Scientist: The target is the DUF6894 domain-containing protein from Caulobacter flavus, possibly just one domain of it: MCSRLSQELRVALYFFHTETADSLADEDGVELPSCIAACEMAIKVAGELMRDGASTFWATRPWKVTVTDGKGLILLEIEICGYAAPAFPH

The starting nanobody, numbered sequentially along its chain, is: QVQLVESGGGLVQPGGSLRLSCVASGFSIEVYRMNWFRQAPGKEREFVAGVSAGGSSTYYADSVKGRFTVSRDDAKNTVYLQMNSLKPEDTGVYYCKRKFFSSSKDLWGQGTQVTVSS

A model of the two together, with the target as the first chain:
């Protein structure tokens, strides 16, 4: 749940770091109007990772999306994992 | 199929204008920084312009600042490059590039030719 402190929720730069096969820092950032918008963007980033990396996911899981502010403070993390049941053919 | 397709290139006289389009398919550009590069014959590709995810920031090479404008329309999954006051040195193949927060998943279009000559 994102903070609701209004004087703290101005347009800000949010950074979307990803850990898949690679650990990649976001050096550009995305200017967003609120942390609620940052939470939504993090979900969209995770979706694009899954679309792009479906063929490598099972070998490189878990994947993680970490959102920070401009000072490097971690605001939220999304972890993406999956498990094959014993019946799954190999 | 994931791809970027550029269009809008052509032959134009110095001082003229062109508007390039880059249409993405197979993915949403919404989460990506989108860039334009160009390549003159015998030279390396060089950065021209870029627009951040969300559209709030734009970036330009010094050689085009004030003459070119990059924009995005995420609903149409399209990036534009408005090129004004074109010069012969702007001649080259213009490429659209998707940047995924960091480098390993770069996607390039096939390019569109821009020729500025009298």
């Amino acid at each position: 749940m994102c903070s609701r402190l209004s004087q703290e929720l101005r347009v800000a730069l949010y950074f979307f770091h990803t850990e898949t096969a690679d650990s990649l820092a976001d050096e550009d950032g995305v200017e967003l109007p609120s942390c609620i918008a940052a939470c939504e963007m993090a979900i969209k980033v995770a979706g694009e990772l899954m679309r792009d990396g479906a063929s490598t996911f099972w070998a490189t899981r878990p994947w993680k999306v970490t959102v920070t502010d401009g000072k490097g403070l971690i605001l939220l993390e999304i972890e993406i994992c999956g498990y094959a049941a014993p019946a799954f053919p190999h | 199929q994931v791809q970027l397709v550029e269009s809008g290139g052509g032959l134009v006289q110095p001082g003229g204008s062109l508007r390039l389009s880059c249409v993405a398919s197979g993915f949403s550009i919404e989460v990506y920084r989108m860039n334009w590069f160009r390549q003159a014959p015998g030279k390396e590709r060089e950065f021209v312009a870029g627009v951040s995810a969300g559209g709030s920031s734009t970036y330009y090479a010094d050689s085009v600042k004030g003459r070119f404008t990059v924009s995005r329309d995420d609903a149409k999954n399209t990036v534009y490059l408005q090129m004004n006051s074109l010069k012969p040195e702007d001649t080259g193949v213009y490429y659209c590039k998707r940047k995924f927060f960091s480098s390993s998943k770069d996607l390039w279009g096939q390019g569109t030719q821009v020729t500025v000559s009298s």

All structures and binding outcomes here are computed predictions, not assay results.

The first trial makes the swaps Y32R and S57R in the binder. Is predicted binding stronger or weaker?

Colleague: Weaker. Tyr32 in CDR1 hydrogen-bonds to and rests against target Glu48, while Ser57 has no steady partner. Arginine might seem suited to glutamate, but the variant has no reliable pose.

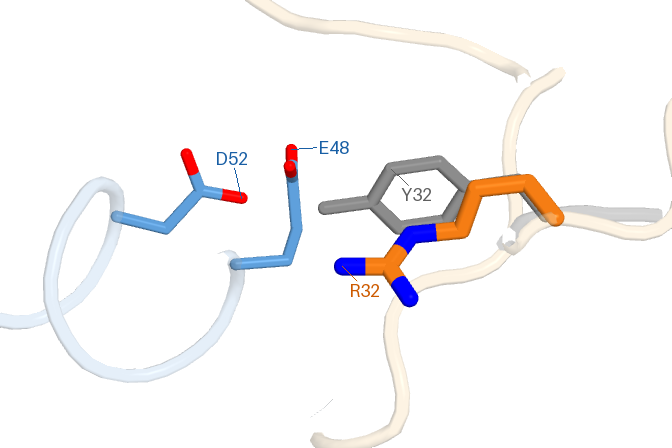
Y32R near target Glu48 and Asp52, with the old side chain gray, the new one orange and target residues blue. Only one of the repeated predictions is pictured each time, with dashes for its possible hydrogen bonds; the text goes by what most predictions agree on, which may be fewer bonds.

Scientist: With F27L, K99G, F100V and S102N, is the binder predicted to become less sticky?

Colleague: Yes, less sticky, and its placement is uncertain. Glycine cannot keep the salt bridge from Lys99 in CDR3 to target Asp28. That is a plausible cause, since the other replaced residues at most graze the target.

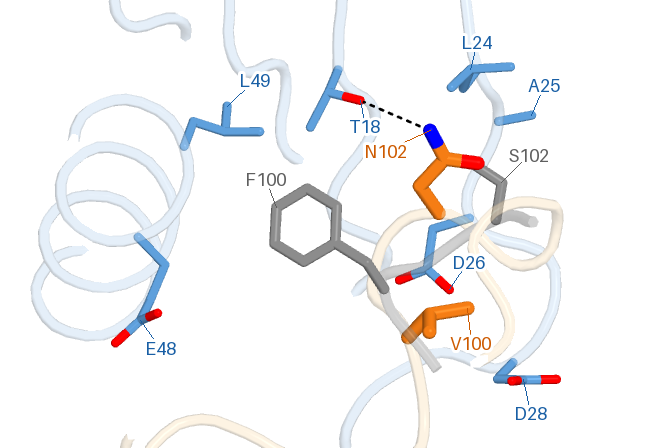
F100V and S102N near target Thr18, Leu24, Asp26 and Leu49.

Scientist: True or false: S28T, A53S, K99R and S102T would outperform the current lead, still the starting design.

Colleague: False, they are predicted to underperform. Originally, the Ser28 backbone bonds to target Glu48, Lys99 pairs with target Asp28, and the other two make glancing contact. Without a dependable new pose, the cost of these mild swaps is unexplained.

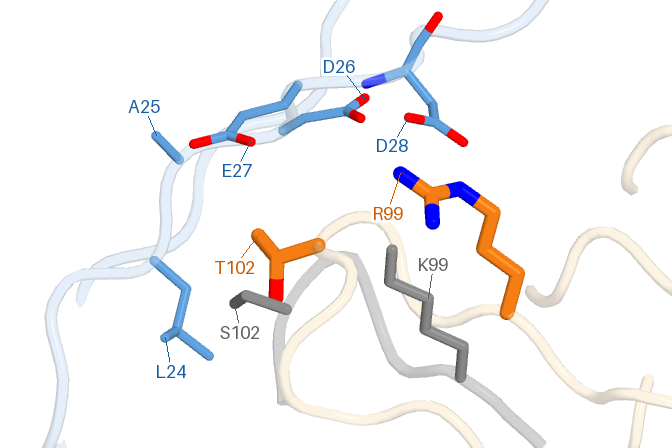
S102T and K99R beside target Leu24 through Asp28.

Scientist: Pick the word for binding with R33Y and S57G: stronger or weaker?

Colleague: Weaker, by prediction. Arg33 in CDR1 also forms a salt bridge with target Asp28, which neutral tyrosine cannot do. No clear pose emerges, and glycine at the noncontacting position 57 could contribute by loosening CDR2.

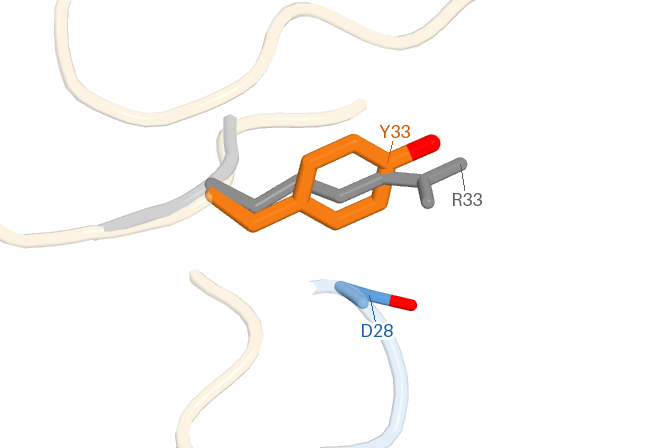
R33Y near target Asp28, overlaid on the earlier pose.

Scientist: Do F27D and Y32L make the binder less sticky?

Colleague: Yes, in the prediction. Phe27 skims target Glu48 and Arg51, so aspartate there might repel the glutamate. Leucine also lacks the hydroxyl that Tyr32 offers that same glutamate. The new arrangement is unresolved.

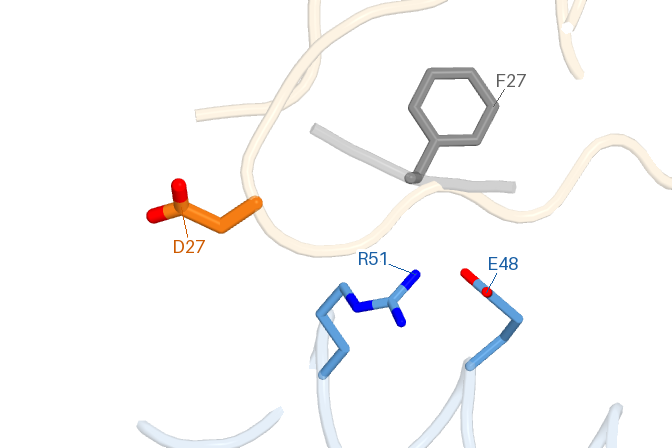
F27D near target Glu48 and Arg51, overlaid on the earlier pose.

Scientist: True or false: Y32K, S56A, R98K and K99Y would beat the current lead.

Colleague: False, predicted binding falls. The original residues meet target Glu48, Glu31, Asp52 and Asp28, respectively. Disturbing both CDR3 salt bridges along with Tyr32 may explain why the variant has no settled position.

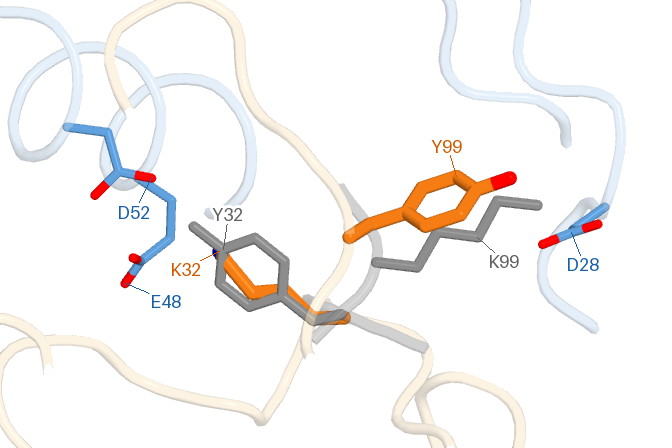
Y32K and K99Y near target Asp28, Glu48 and Asp52, overlaid on the earlier pose.

Scientist: With A53P, F100R, F101R and S103R, is binding stronger or weaker?

Colleague: Far stronger, as computed, and this becomes the current lead. Pro53 rests on target Val30, which alanine only brushed. Positions 100 and 103 previously lacked steady partners. Now both arginines lie against target Leu24, and Arg103 also meets target Asp22 and bonds to the target's Ser23 backbone.

Arg101 keeps phenylalanine's contact with target Val45, gives up target Asp26, and adds hydrogen bonds to the target's Phe16 backbone and, through its own backbone, target Thr18. Long, positive side chains plausibly suit this acidic region, but no swap can be credited alone.

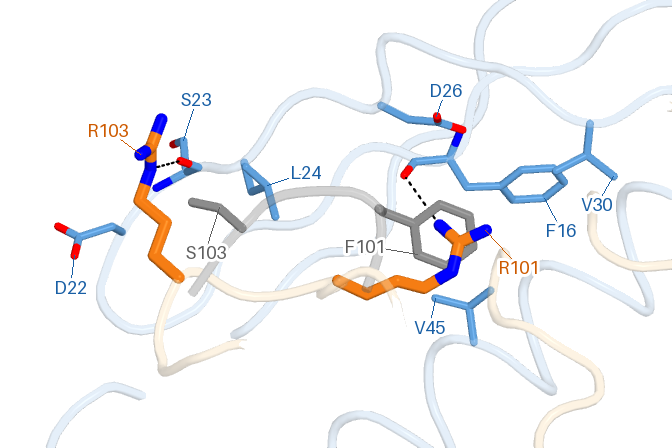
F101R and S103R near target Phe16, Asp22, Ser23, Leu24 and Val45.

Scientist: Is the binder less sticky with V31D, R33K, R98S and K99R?

Colleague: Yes, far less in the prediction, with no trustworthy pose. Val31 nestles against Met41, Lys44, Val45 and Glu48 on the target's helix, a partly greasy patch where aspartate probably fits poorly. Serine cannot keep Arg98's salt bridge to target Asp52, and both partners of target Asp28 change shape.

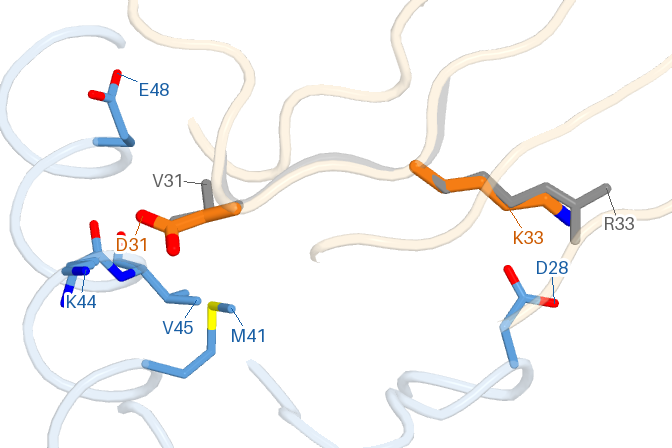
V31D and R33K near target Asp28, Met41 and Val45, overlaid on the earlier pose.

Scientist: True or false: F27P with R33W would outperform the current lead.

Colleague: False, it is expected to do far worse. Tryptophan puts uncharged bulk where Arg33 pairs with target Asp28, and proline might distort CDR1, although Phe27 itself makes little contact. The variant cannot be placed reliably.

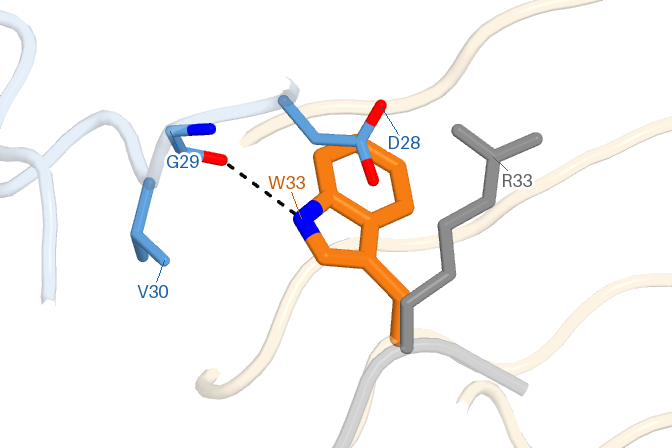
R33W beside target Asp28, Gly29 and Val30.

Scientist: Stronger or weaker with E30S and V31S?

Colleague: Predicted binding is far weaker. Glu30 forms a salt bridge with target Lys44, and Val31 covers the neighbouring helix surface. Small, polar serines probably replace neither the charge nor the packing, though their positions are uncertain.

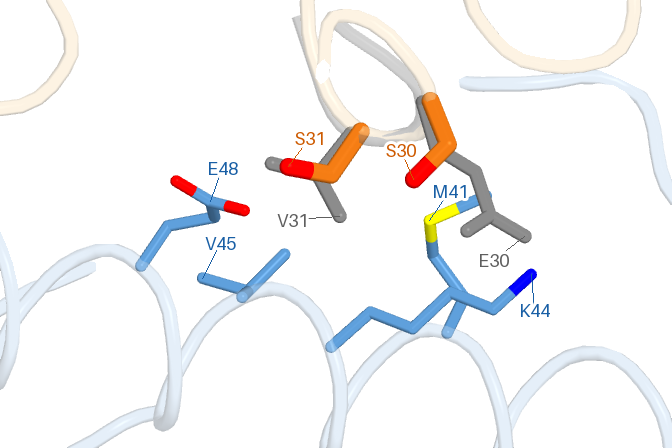
V31S and E30S near target Met41, Lys44, Val45 and Glu48.

Scientist: Do V31K, Y32N, P53F and R101W reduce stickiness?

Colleague: Yes, the predicted drop is large. Val31 and Arg101 share target Val45, Pro53 sits on target Val30, and Tyr32 in this lead leans on target Glu48 while bonding to target Asp52. All four change size, and no firm pose shows which matters most.

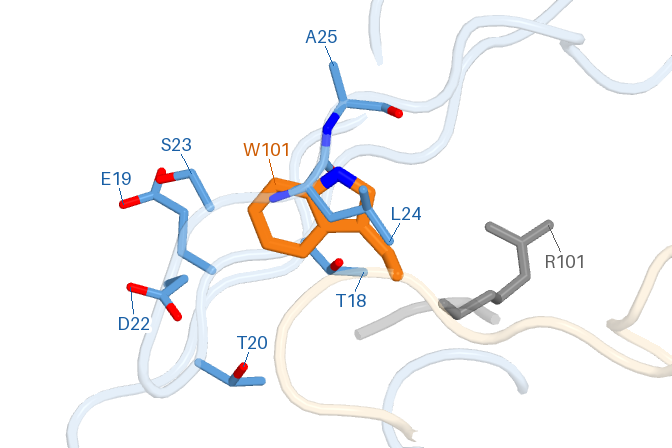
R101W near target Thr18, Thr20 and Leu24, overlaid on the earlier pose.

Scientist: True or false: S56T with D106E would outperform the current lead.

Colleague: True, it is predicted to, and both swaps carry forward. Thr56 in CDR2 stays against target Glu31 but loses serine's hydrogen bond to that residue's backbone. Position 106 has no steady contact either way, so the contacts don't explain the gain.

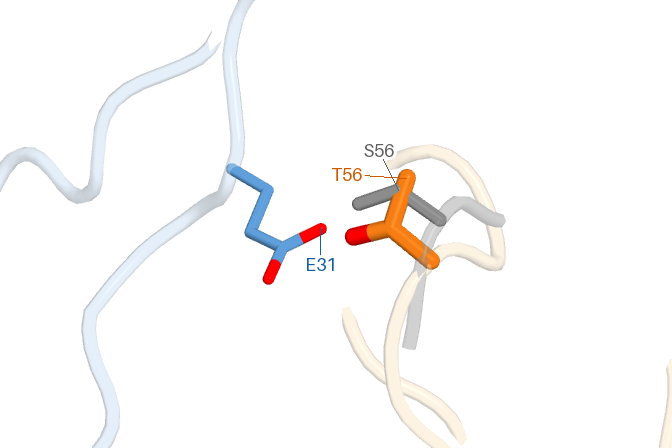
S56T beside target Glu31.

Scientist: Which word fits Y59M with R101K: stronger or weaker?

Colleague: Weaker, as modelled. Lys101 keeps the contacts with target Thr18 and Val45 but drops the bond to target Phe16. Met59 loses tyrosine's faint touch on target Asp28. Neither loss is established as the cause.

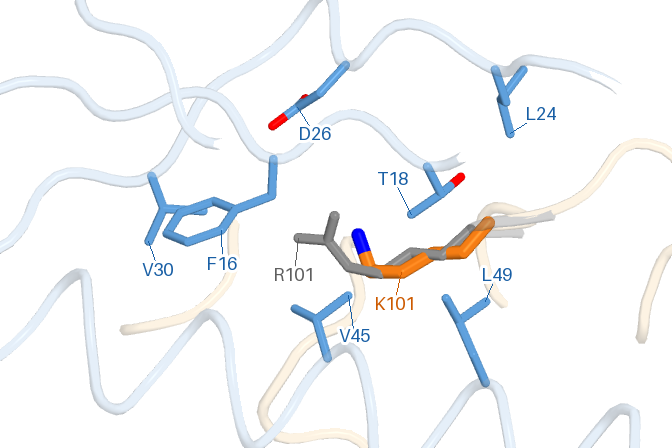
R101K near target Phe16, Thr18 and Val45.

Scientist: With Y32N and R98H, does the binder become less sticky?

Colleague: Yes, far less by prediction, and its pose becomes uncertain. Tyr32 and Arg98 both engage target Asp52, and Tyr32 also lies on target Glu48. Shorter asparagine and mostly neutral histidine probably cannot hold this end of the helix.

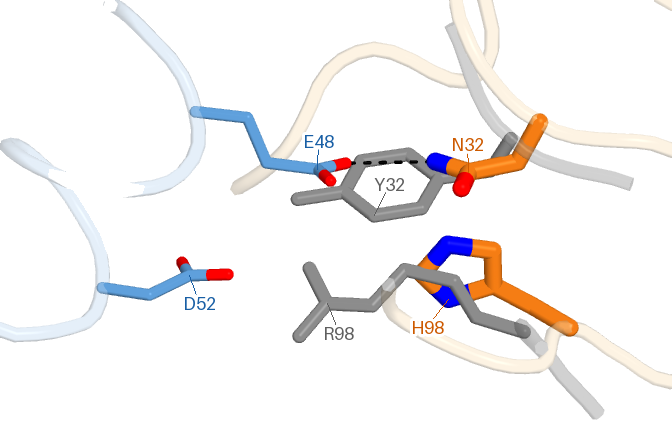
Y32N and R98H near target Glu48 and Asp52.

Scientist: True or false: G26L with R101L would beat the current lead.

Colleague: True, predicted binding improves, and this becomes the current lead. Position 26 still only grazes target Arg51. Leu101 loses the bond to target Phe16 but keeps its backbone bond to target Thr18 and its packing on target Val45, suggesting that a nonpolar side chain suffices.

Elsewhere, Lys99 gains a salt bridge to target Asp26, Arg100 settles back onto target Leu24, and Tyr32 moves its hydrogen bond from target Asp52 to Glu48, which loses its bond to binder Ser28. Either swap could drive the gain.

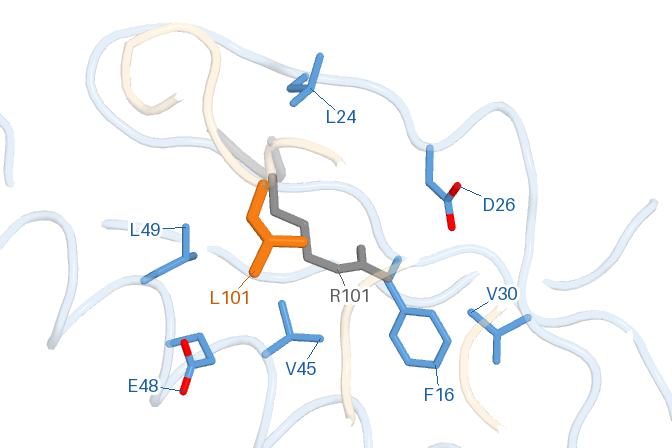
R101L near target Phe16, Val45 and Leu49.

Scientist: Stronger or weaker with E30D, P53A, T56S and R103S?

Colleague: Far weaker, as computed. Asp30 keeps the salt bridge to target Lys44 without glutamate's packing, Ala53 scarcely reaches target Val30, and Ser56 stays on target Glu31. Ser103 trades target Ser23 and Leu24 for hydrogen bonds to target Thr20, Ala21 and Asp22.

CDR3 gains other contacts, including a salt bridge from Arg100 to target Asp22, but Lys99 loses target Asp26 and Lys105 no longer lies against target Asp52. The new bonds apparently don't repay the losses.

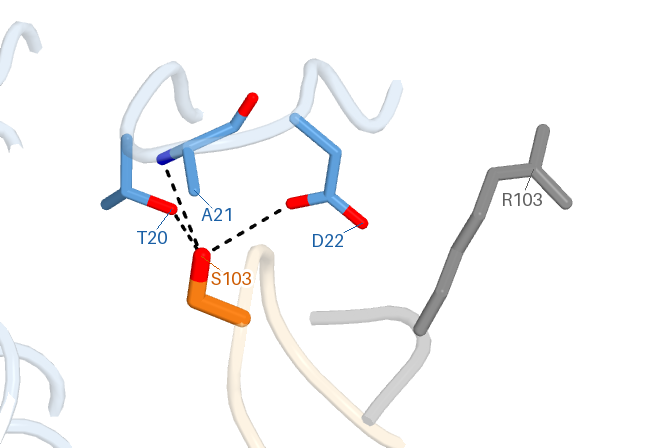
R103S near target Thr20, Ala21 and Asp22, with the old binder overlaid on the new pose.

Scientist: Do K99R and K105R leave the binder less sticky?

Colleague: Yes, that is the prediction. Arg99 keeps the salt bridges to target Asp26 and Asp28 and adds packing on the former. Arg105 still touches target Asp52 but loses lysine's hydrogen bond to its backbone, one possible cause.

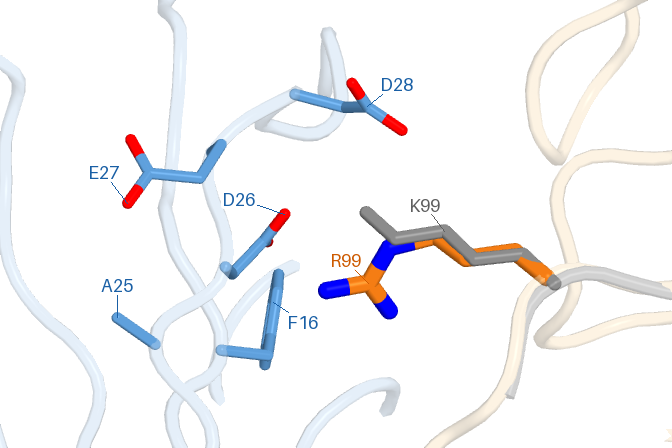
K99R near target Phe16, Asp26 and Asp28.

Scientist: True or false: P53I with K99R would outperform the current lead.

Colleague: False, predicted binding is far worse. Ile53 still covers target Val30, but Arg99 now pairs with target Asp28 alone, losing Asp26. New contacts with target Leu49, Arg51 and Asp52 don't compensate. Losing proline's rigidity may also matter.

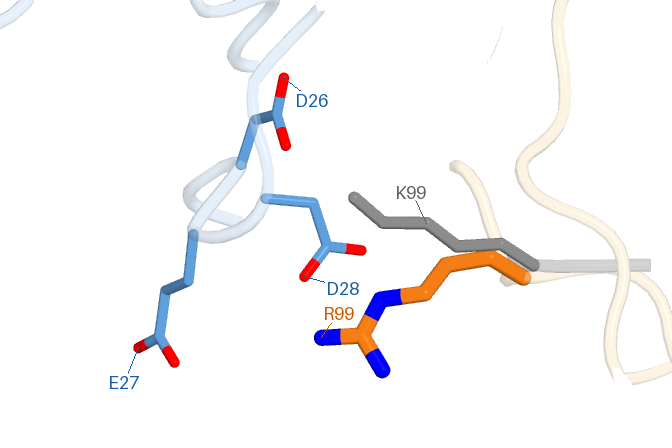
K99R beside target Asp26, Glu27 and Asp28.

Scientist: Which design is best overall?

Colleague: The one carrying G26L, A53P, S56T, F100R, F101L, S103R and D106E. Its interface is confidently modelled, and it is predicted to bind far better than the start: QVQLVESGGGLVQPGGSLRLSCVASLFSIEVYRMNWFRQAPGKEREFVAGVSPGGTSTYYADSVKGRFTVSRDDAKNTVYLQMNSLKPEDTGVYYCKRKRLSRSKELWGQGTQVTVSS

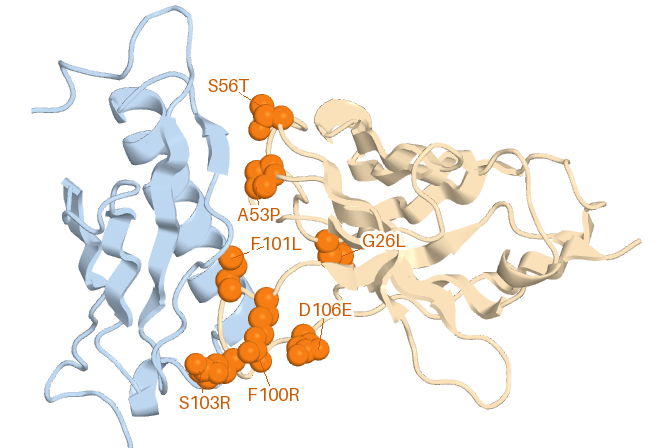
The final complex, with the target pale blue, the binder pale orange and side chains that differ from the start as orange spheres.

Scientist: What does this target want from a binder?

Colleague: The predictions favor positive side chains facing its aspartates: Arg33 at target Asp28, Lys99 at target Asp26 and Asp28, and Arg98 at target Asp52. Along the helix, they favor acidic Glu30 at target Lys44, compact, nonpolar Val31 by target Met41 and Val45, and Tyr32's ring and hydroxyl at target Glu48. Pro53 on target Val30, Leu101 on target Val45, and long arginines at 100 and 103 over target Leu24 extend the interface.

They disfavor removing those salt bridges, making position 31 polar, or replacing Tyr32 or Pro53. Even the conservative K99R appears only in weaker variants. Because swaps always come in groups, each single-position preference remains an inference.